# Recognition of a helical face on a BACK domain by a nanobody

A helical surface that mixes hydrocarbon with charge poses two problems at once. A binder must cover the nonpolar side chains closely enough to displace water, while leaving the neighbouring charged groups either solvated or paired. The site considered here, on a BACK domain-containing protein from Protopolystoma xenopodis, was such a surface, with leucines and an isoleucine set among basic, acidic and hydroxyl-bearing residues.

Target sequence: MEQDEDFLTLSADQLQQLVSSDKLCVSEEQVLDAVLRWLRHDPVGRQAEAPRLCSRVRFALLPRDCLLHLSRSEEFLTEQPWCKDFLIEALTYHLLPWEERRRIGSDRVKPRAPVGRPKLKK

Starting nanobody (VHH): QVQLVESGGGLVQAGGSLRLSCAASGRTFSINSAGWFRQAPGKERDIVAAILGPGGSTYYADSVKGRFTISRDNAKNTVYLQMNSLKPEDTAVYYCNAVLENLRTGGVYDSWGQGTQVTVSS

Folding the sequences together gives this model.
């Protein structure tokens, strides 16, 4: 997905549908990277799409170190109120045992793999 | 750099009470979510209680439900753990972990305190 320049030509609607799928067999870090690369391919024309596309990244499934790195290194995102909210939510969920996080029932914490239990990444 | 400072630990007889405090250093940092964790010698660090987000939803480990209460004073930027009906098995070093927002920059962080000893004598 993120290795092919063809995905960079998708519309925002097409990308949103792709990255919303529970059936993607990729890590959540790869989903985040794909969204960020898509946005950066045309930052002036695509910036307005960032909130809705980033809302489909399941931030709570990202490792804690990834979340903290994003907070420090992606200034154009972290200056936005919506990005701060996603980071805070994800780090808050990391306070809880995994079983309690799953009981919340949000798409934002739902694992993508349709079979088996995914490993919780750091 | 933000630091969390725990206080309120000490030696107490079984059946007694203690109140732990966790305060964030720096006036630009706000505690969004926080948890209390404890580690007895030779054991892993376990969650005790958490208070989540501005809404203040709480979580308690089964071993402390009904005895411990987590709370927050936003004016003092401080999180508390009221510990009642203490038992010798509550003896541990207690640590605070919090999700913090820098209100000036919008940056999102987490941080651990250095710990405070609680010893419950039989």
């Amino acid at each position: 997905m993120e290795q092919d320049e063809d995905f960079l030509t998708l519309s925002a609607d097409q990308l949103q549908q792709l990255v919303s799928s529970d059936k993607l067999c990729v890590s959540e870090e790869q989903v985040l990277d794909a969204v960020l690369r898509w946005l950066r391919h045309d930052p002036v024309g695509r910036q307005a799409e960032a909130p809705r596309l980033c809302s489909r990244v399941r931030f709570a499934l990202l490792p804690r170190d990834c979340l903290l790195h994003l907070s420090r290194s992606e200034e154009f995102l972290t200056e936005q109120p919506w990005c701060k909210d996603f980071l805070i939510e994800a780090l808050t969920y990391h306070l809880l045992p995994w079983e309690e996080r799953r009981r919340i029932g949000s798409d934002r914490v739902k694992p993508r793999a349709p079979v088996g239990r995914p490993k919780l990444k750091k | 750099q933000v630091q969390l400072v725990e206080s309120g630990g000490g030696l107490v007889q079984a059946g007694g009470s203690l109140r732990l405090s966790c305060a964030a250093s720096g006036r630009t940092f706000s505690i969004n979510s926080a948890g209390w964790f404890r580690q007895a010698p030779g054991k892993e660090r376990d969650i005790v209680a958490a208070i989540l987000g501005p809404g203040g939803s709480t979580y308690y480990a089964d071993s402390v439900k009904g005895r411990f209460t987590i709370s927050r004073d936003n004016a003092k930027n401080t999180v508390y753990l009221q510990m009642n009906s203490l038992k010798p098995e509550d003896t541990a070093v207690y640590y605070c972990n919090a999700v913090l927002e820098n209100l000036r920059t919008g940056g999102v962080y987490d941080s651990w305190g250095q710990g405070t000893q609680v010893t419950v004598s039989s």

Numbering runs sequentially along each chain and follows no antibody scheme. The structures and binding effects, however reasonable they appear, were all computed rather than measured.

At the outset, the binder's CDR1 lay against target I88 and T92, and CDR2 stretched from target T92 to E100. CDR3 reached target R64, S71 and the helical face from K84 to L95, while framework residues F37 and I47 covered target L95 and P97.

## Candidate 1: N32P and Y59F

Binder N32 rested on target I88, and binder Y59 on target L96, P97 and E100. Together, the swaps were predicted to improve binding, and both were kept.

P32 still met target I88, while F59 retained target L96 and E100 but left P97. The contacts did not explain the gain, although proline may have helped by stiffening CDR1.

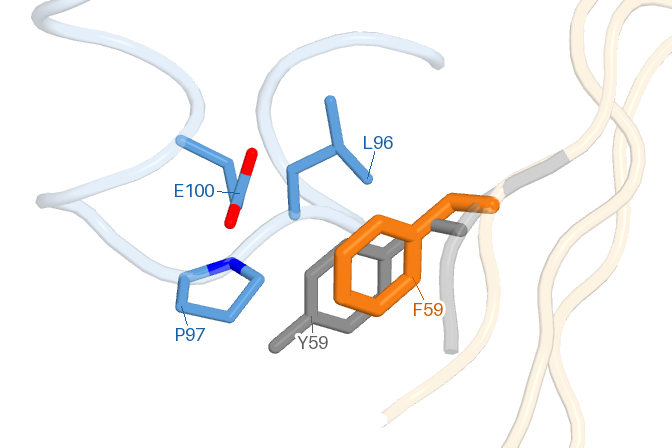
Y59F beside target L96, P97 and E100, with the old side chain in gray, the new one in orange and target residues in blue. Dashes in these pictures mark polar contacts in a single prediction; a bond that most other predictions lack is treated as absent in the text.

## Candidate 2: A34E and V108F

Binder A34 grazed target L95. In CDR3, V108 lay against target S71, K84 and I88, its backbone hydrogen-bonded to S71. Predicted affinity increased, and this became the best design so far.

E34 remained marginal. F108 extended the packing to target L87 and L91 and made backbone hydrogen bonds to target S71 and R72. Its ring probably covered nonpolar surface beyond valine's reach, though the swaps were not separated. Elsewhere, binder P54 gained target I88, and binder F59 traded target L96 for R103.

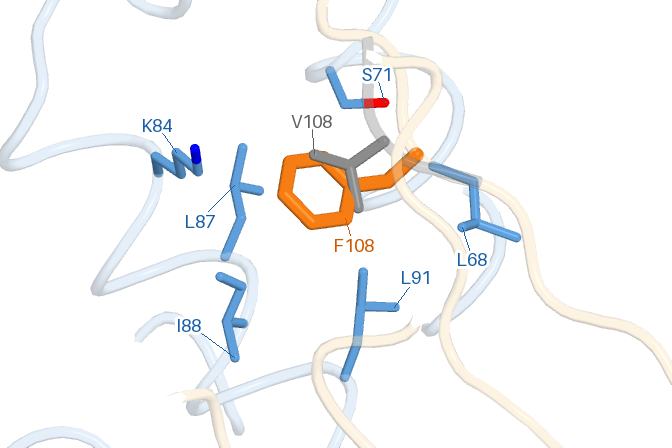
V108F among target S71, K84, L87, I88 and L91.

## Candidate 3: P54S, F59Y and F108V

Binder P54 touched target I88, F59 met target E100 and R103, and F108 covered the patch around target L87 and L91. Predicted binding was sharply reduced.

S54 found no lasting partner, Y59 resumed its original contacts, and V108 packed against only target L87 and I88. Lost nonpolar coverage in both loops was a likely cause.

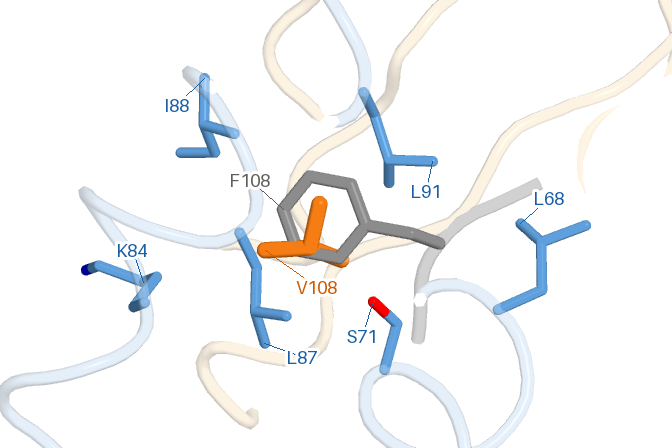
F108V facing target K84, L87, I88 and L91.

## Candidate 4: G53P and D110N

Binder G53 skimmed target I88 and T92, while D110 formed a salt bridge with target R64. The pair was predicted to be deleterious.

P53 settled on target T92, but neighbouring P54 left target I88. N110 exchanged the salt bridge for a hydrogen bond and touched target L68. Proline may have distorted the CDR2 turn, although this candidate alone could not apportion the loss.

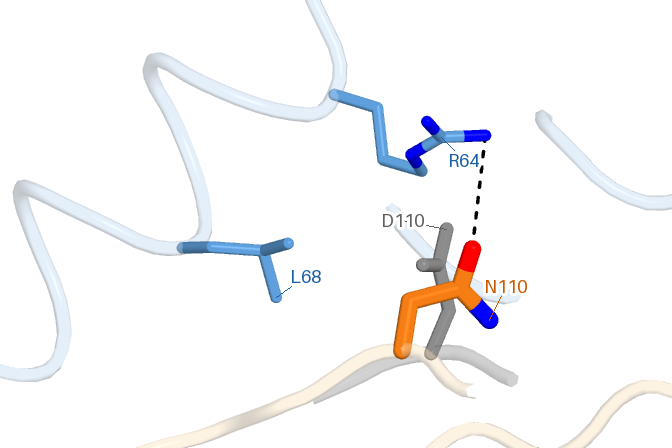
D110N near target R64 and L68.

## Candidate 5: S33L, F59Y and F108Y

Binder S33 hydrogen-bonded to target T92, F59 lay by target E100 and R103, and F108 occupied the nonpolar patch. These swaps were predicted to impair binding severely.

No reliable bound arrangement emerged. Crowding by leucine and burial of a hydroxyl at binder position 108 were possible causes.

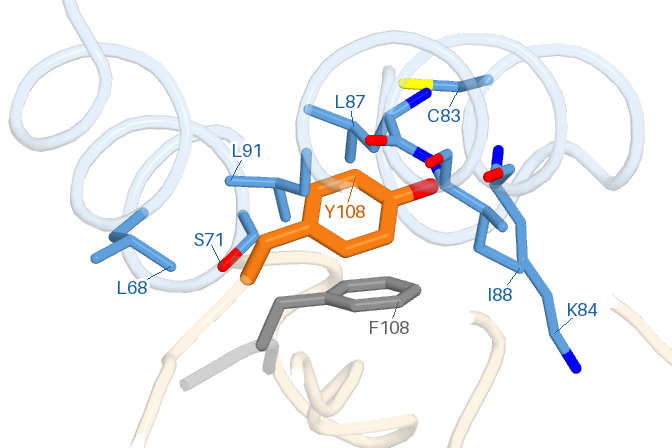
F108Y laid onto the earlier design's pose, beside target C83, K84, L87 and L91.

## Candidate 6: F59N, F108T and D110Q

Binder F59 and F108 presented rings to the surfaces around target E100 and L87, respectively, and D110 paired with target R64. Predicted affinity decreased steeply.

The nanobody could not be placed with confidence. Giving up both rings and a charge pair plausibly left too little to anchor it.

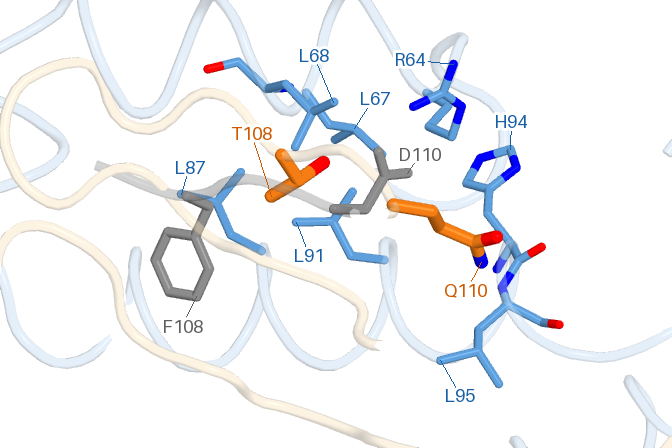
F108T and D110Q superimposed on the earlier design's pose, near target R64, L68, L87 and L91.

## Candidate 7: G107N and F108Y

Binder G107 brushed target S71 and R72, next to the patch held by F108. The combination was predicted to diminish binding greatly.

N107 leaned on target R72. Y108 still reached target L87, I88 and L91, but lost target K84 and the backbone hydrogen bond to R72. The hydroxyl may have suited these nonpolar surroundings poorly, or the loop may have needed glycine's flexibility.

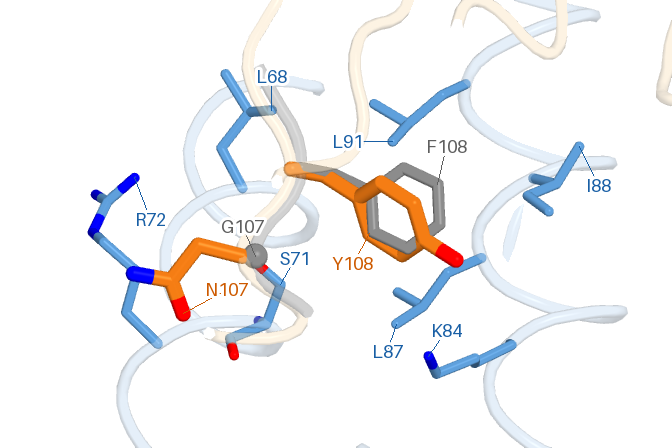
F108Y and G107N with target S71, R72, K84, L87 and I88.

## Candidate 8: S33V, E34A and D110N

In candidate 2, still the best design so far, S33 hydrogen-bonded to target T92, E34 hardly reached target L95, and D110 paired with target R64. This set was predicted to boost binding, and all three swaps were carried forward.

V33 and A34 made only glancing contacts. N110 hydrogen-bonded to target R64 and packed against it and L68. In CDR2, the G53 backbone took up a hydrogen bond to target T92, and P54 added target D85 and E89. Removing the serine hydroxyl may have freed that threonine and let CDR2 settle closer. The presence of D110N here also cast suspicion on G53P in candidate 4.

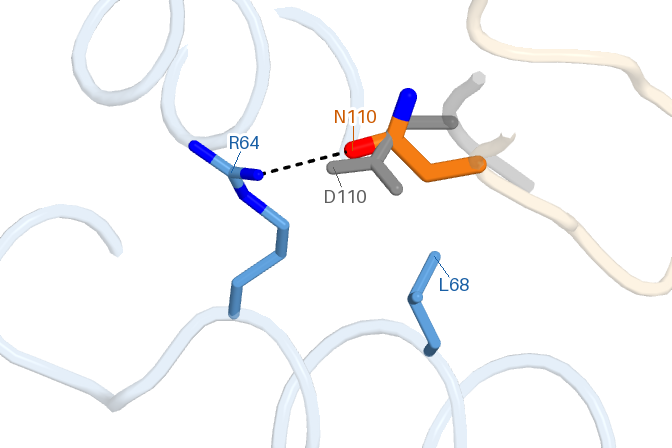
D110N alongside target R64 and L68.

## Candidate 9: L52N, P54E and G106Q

Binder L52 covered target T92 and L96, P54 sat on target D85, I88 and E89, and G106 grazed target S71. Relative to candidate 8, predicted binding was reduced.

N52 met target I88 and hydrogen-bonded to T92 but left L96, and binder G53 lost its hydrogen bond. Q106 stayed peripheral. E54 held no stable contact, perhaps repelled by the carboxylates of target D85 and E89.

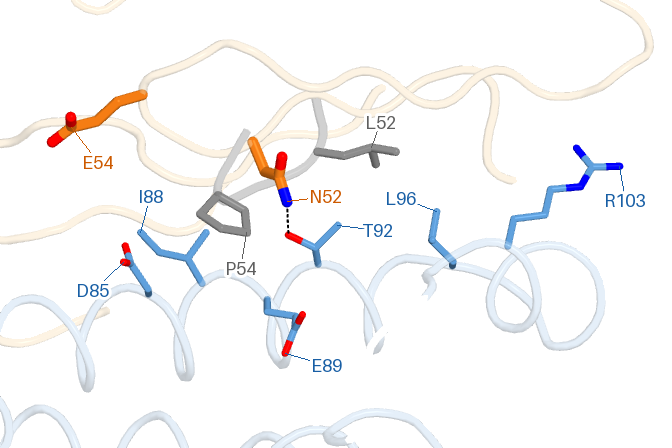
L52N and P54E opposite target D85, I88, E89, T92 and L96.

## Candidate 10: P32D, L52I and G106D

Binder P32 rested on target I88, L52 spanned target T92 and L96, and G106 skimmed target S71. The swaps were predicted to be strongly deleterious.

The nanobody shifted on the target. D32 stayed against target I88, I52 kept only target T92, and D106 made little contact. A charge against hydrocarbon, or isoleucine's branching near the backbone, could have unsettled the fit.

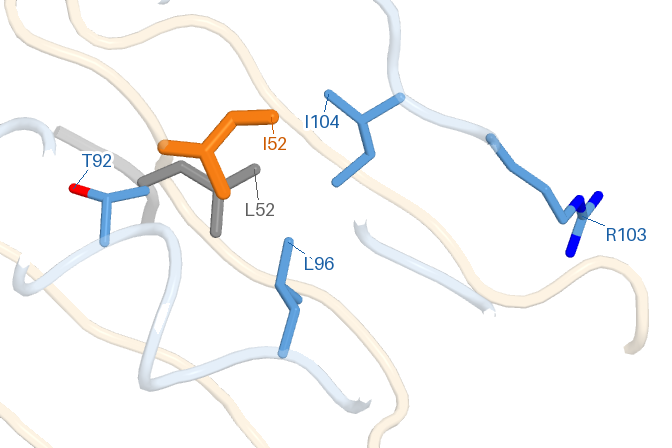
L52I near target T92, L96, R103 and I104.

## Candidate 11: F108V and Y109L

Binder F108 covered the nonpolar patch, and its neighbour Y109 lay along target R72. Predicted affinity decreased markedly.

L109 preserved the arginine contact, but V108 fell short of target L87 and L91. Binder G53 and P54 also lost contacts, suggesting that smaller CDR3 side chains altered the seating of CDR2.

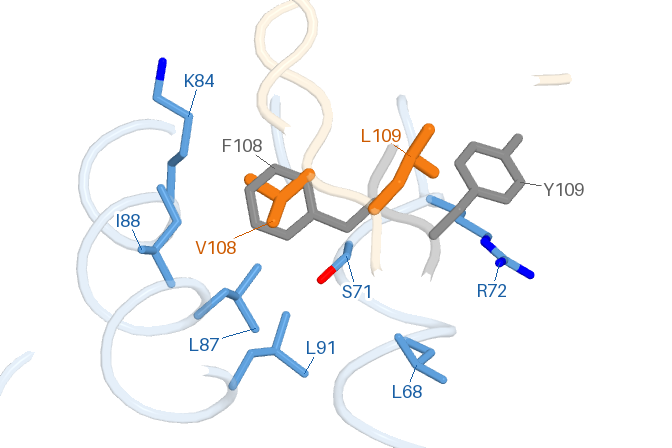
F108V and Y109L beside target S71, R72, L87 and L91.

## Candidate 12: P32N and F108V

Binder P32 and F108, both touching target I88, reverted to their starting residues. This was predicted to impair binding greatly.

N32 kept target I88, whereas V108 packed against only target K84 and I88, and CDR2 again lost contacts. The missing ring was the likelier cause, though a looser CDR1 may have contributed.

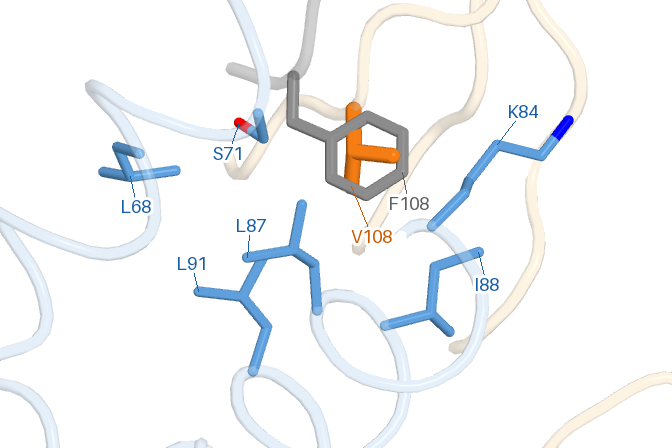
F108V with target S71, K84, L87, I88 and L91.

## Candidate 13: V33S and P54S

Binder V33 lightly touched target I88, T92 and L95, while P54 lay on target D85, I88 and E89. The two serines were predicted to diminish binding.

S33 recovered its hydrogen bond to target T92 as binder G53 lost its own, and S54 disengaged. The restored bond apparently did not repay the loss of CDR2 contact.

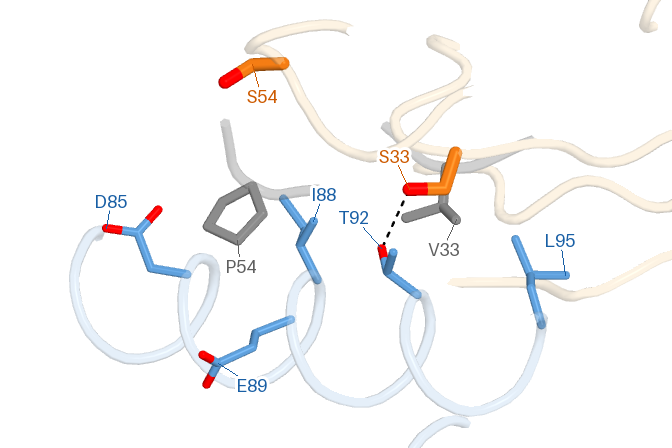
V33S and P54S facing target D85, I88, E89 and T92.

## Candidate 14: P32F and Y109D

Binder P32 met target I88, and Y109 met target R72. With these swaps, predicted binding was much reduced.

F32 stayed on target I88 and D109 formed a salt bridge with target R72, yet binder G53 and P54 lost contacts. Pairing charges costs hydration, so the new bridge may have yielded too little to offset lost packing.

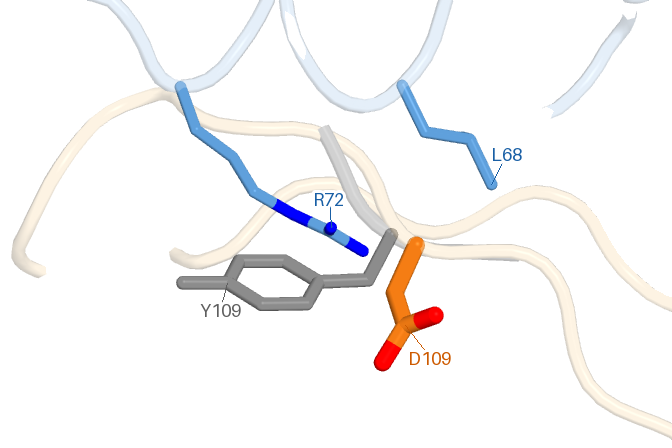
Y109D next to target L68 and R72.

## Candidate 15: G107D and N110R

Binder G107 lay at the edge of target S71 and R72, and N110 hydrogen-bonded to target R64. A large decrease in predicted affinity followed.

The bound geometry was uncertain. R110 might have repelled target R64, and aspartate might have strained the loop where glycine had been.

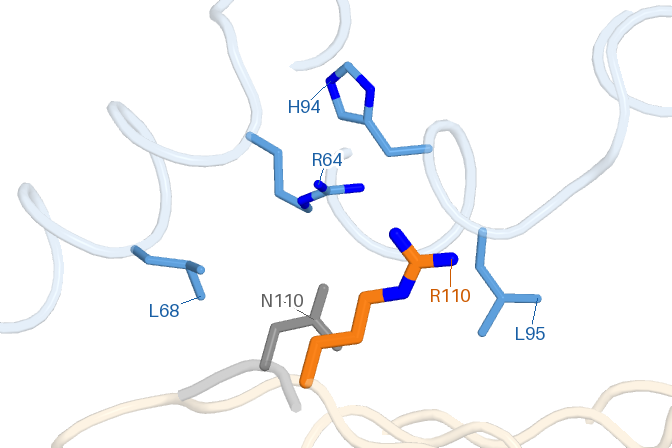
N110R near target R64, L68, H94 and L95.

## Candidate 16: P54S and F108V

Binder P54 and F108 converged on target I88 from separate loops. Replacing both was predicted to be highly deleterious.

S54 had no persistent contact, V108 missed target L87 and L91, and binder G53 lost its hydrogen bond. As in candidate 3, the helix was probably left too poorly covered.

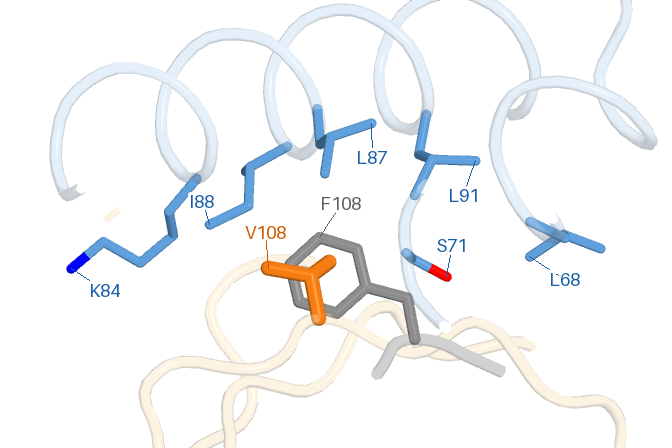
F108V opposite target K84, L87, I88 and L91.

## Candidate 17: G35W and Y109K

Binder G35 just reached target L95, and Y109 rested against target R72. The swaps were predicted to diminish binding severely.

No dependable complex was obtained. Tryptophan may have been too bulky for the space, and lysine would have brought a like charge toward the target arginine.

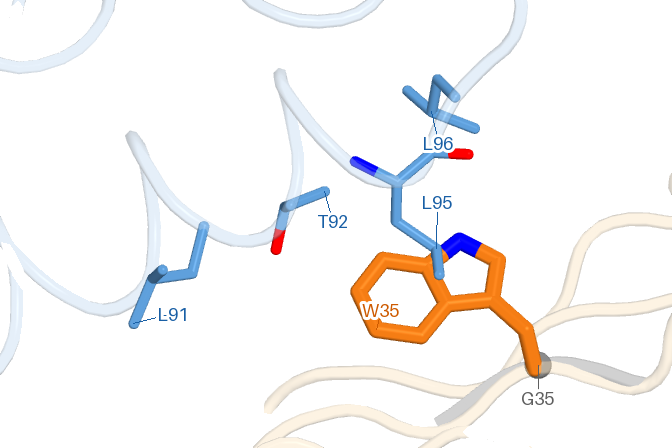
G35W overlaid on the earlier design's pose, with target L91, T92, L95 and L96.

## The final design and the preferences of the site

Candidate 8 was the best overall, with a confidently modelled interface and predicted binding greatly improved over the start. It carried N32P, S33V, Y59F, V108F and D110N, position 34 having returned to alanine.

Final sequence: QVQLVESGGGLVQAGGSLRLSCAASGRTFSIPVAGWFRQAPGKERDIVAAILGPGGSTFYADSVKGRFTISRDNAKNTVYLQMNSLKPEDTAVYYCNAVLENLRTGGFYNSWGQGTQVTVSS

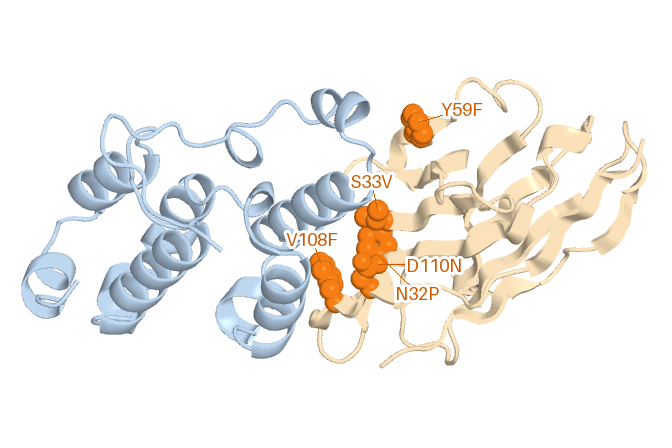
The final complex, with the target in pale blue, the binder in pale orange and side chains that differ from the start as orange spheres.

Because swaps always came in groups, the preferences of single positions remained inferences. The predictions most consistently favored phenylalanine at binder position 108, spread over target K84, L87, I88 and L91. Every candidate that replaced it, whether with valine, threonine or tyrosine, fared far worse. Around it they favored a flexible G107, an aromatic Y109 against target R72, and asparagine or aspartate at 110 facing target R64.

In the other loops, the predictions favored compact nonpolar residues: P32 and P54 on target I88, V33 nearby, and L52 across target T92 and L96, with G53 offering its backbone to the threonine. Binder F37, I47, F59, N97 and V99 completed the packing, and E101 paired with target K84. The predictions disfavored combinations that placed serine or glutamate at binder position 54, bulk at 35, or positive charge at 109 or 110 beside the target's arginines.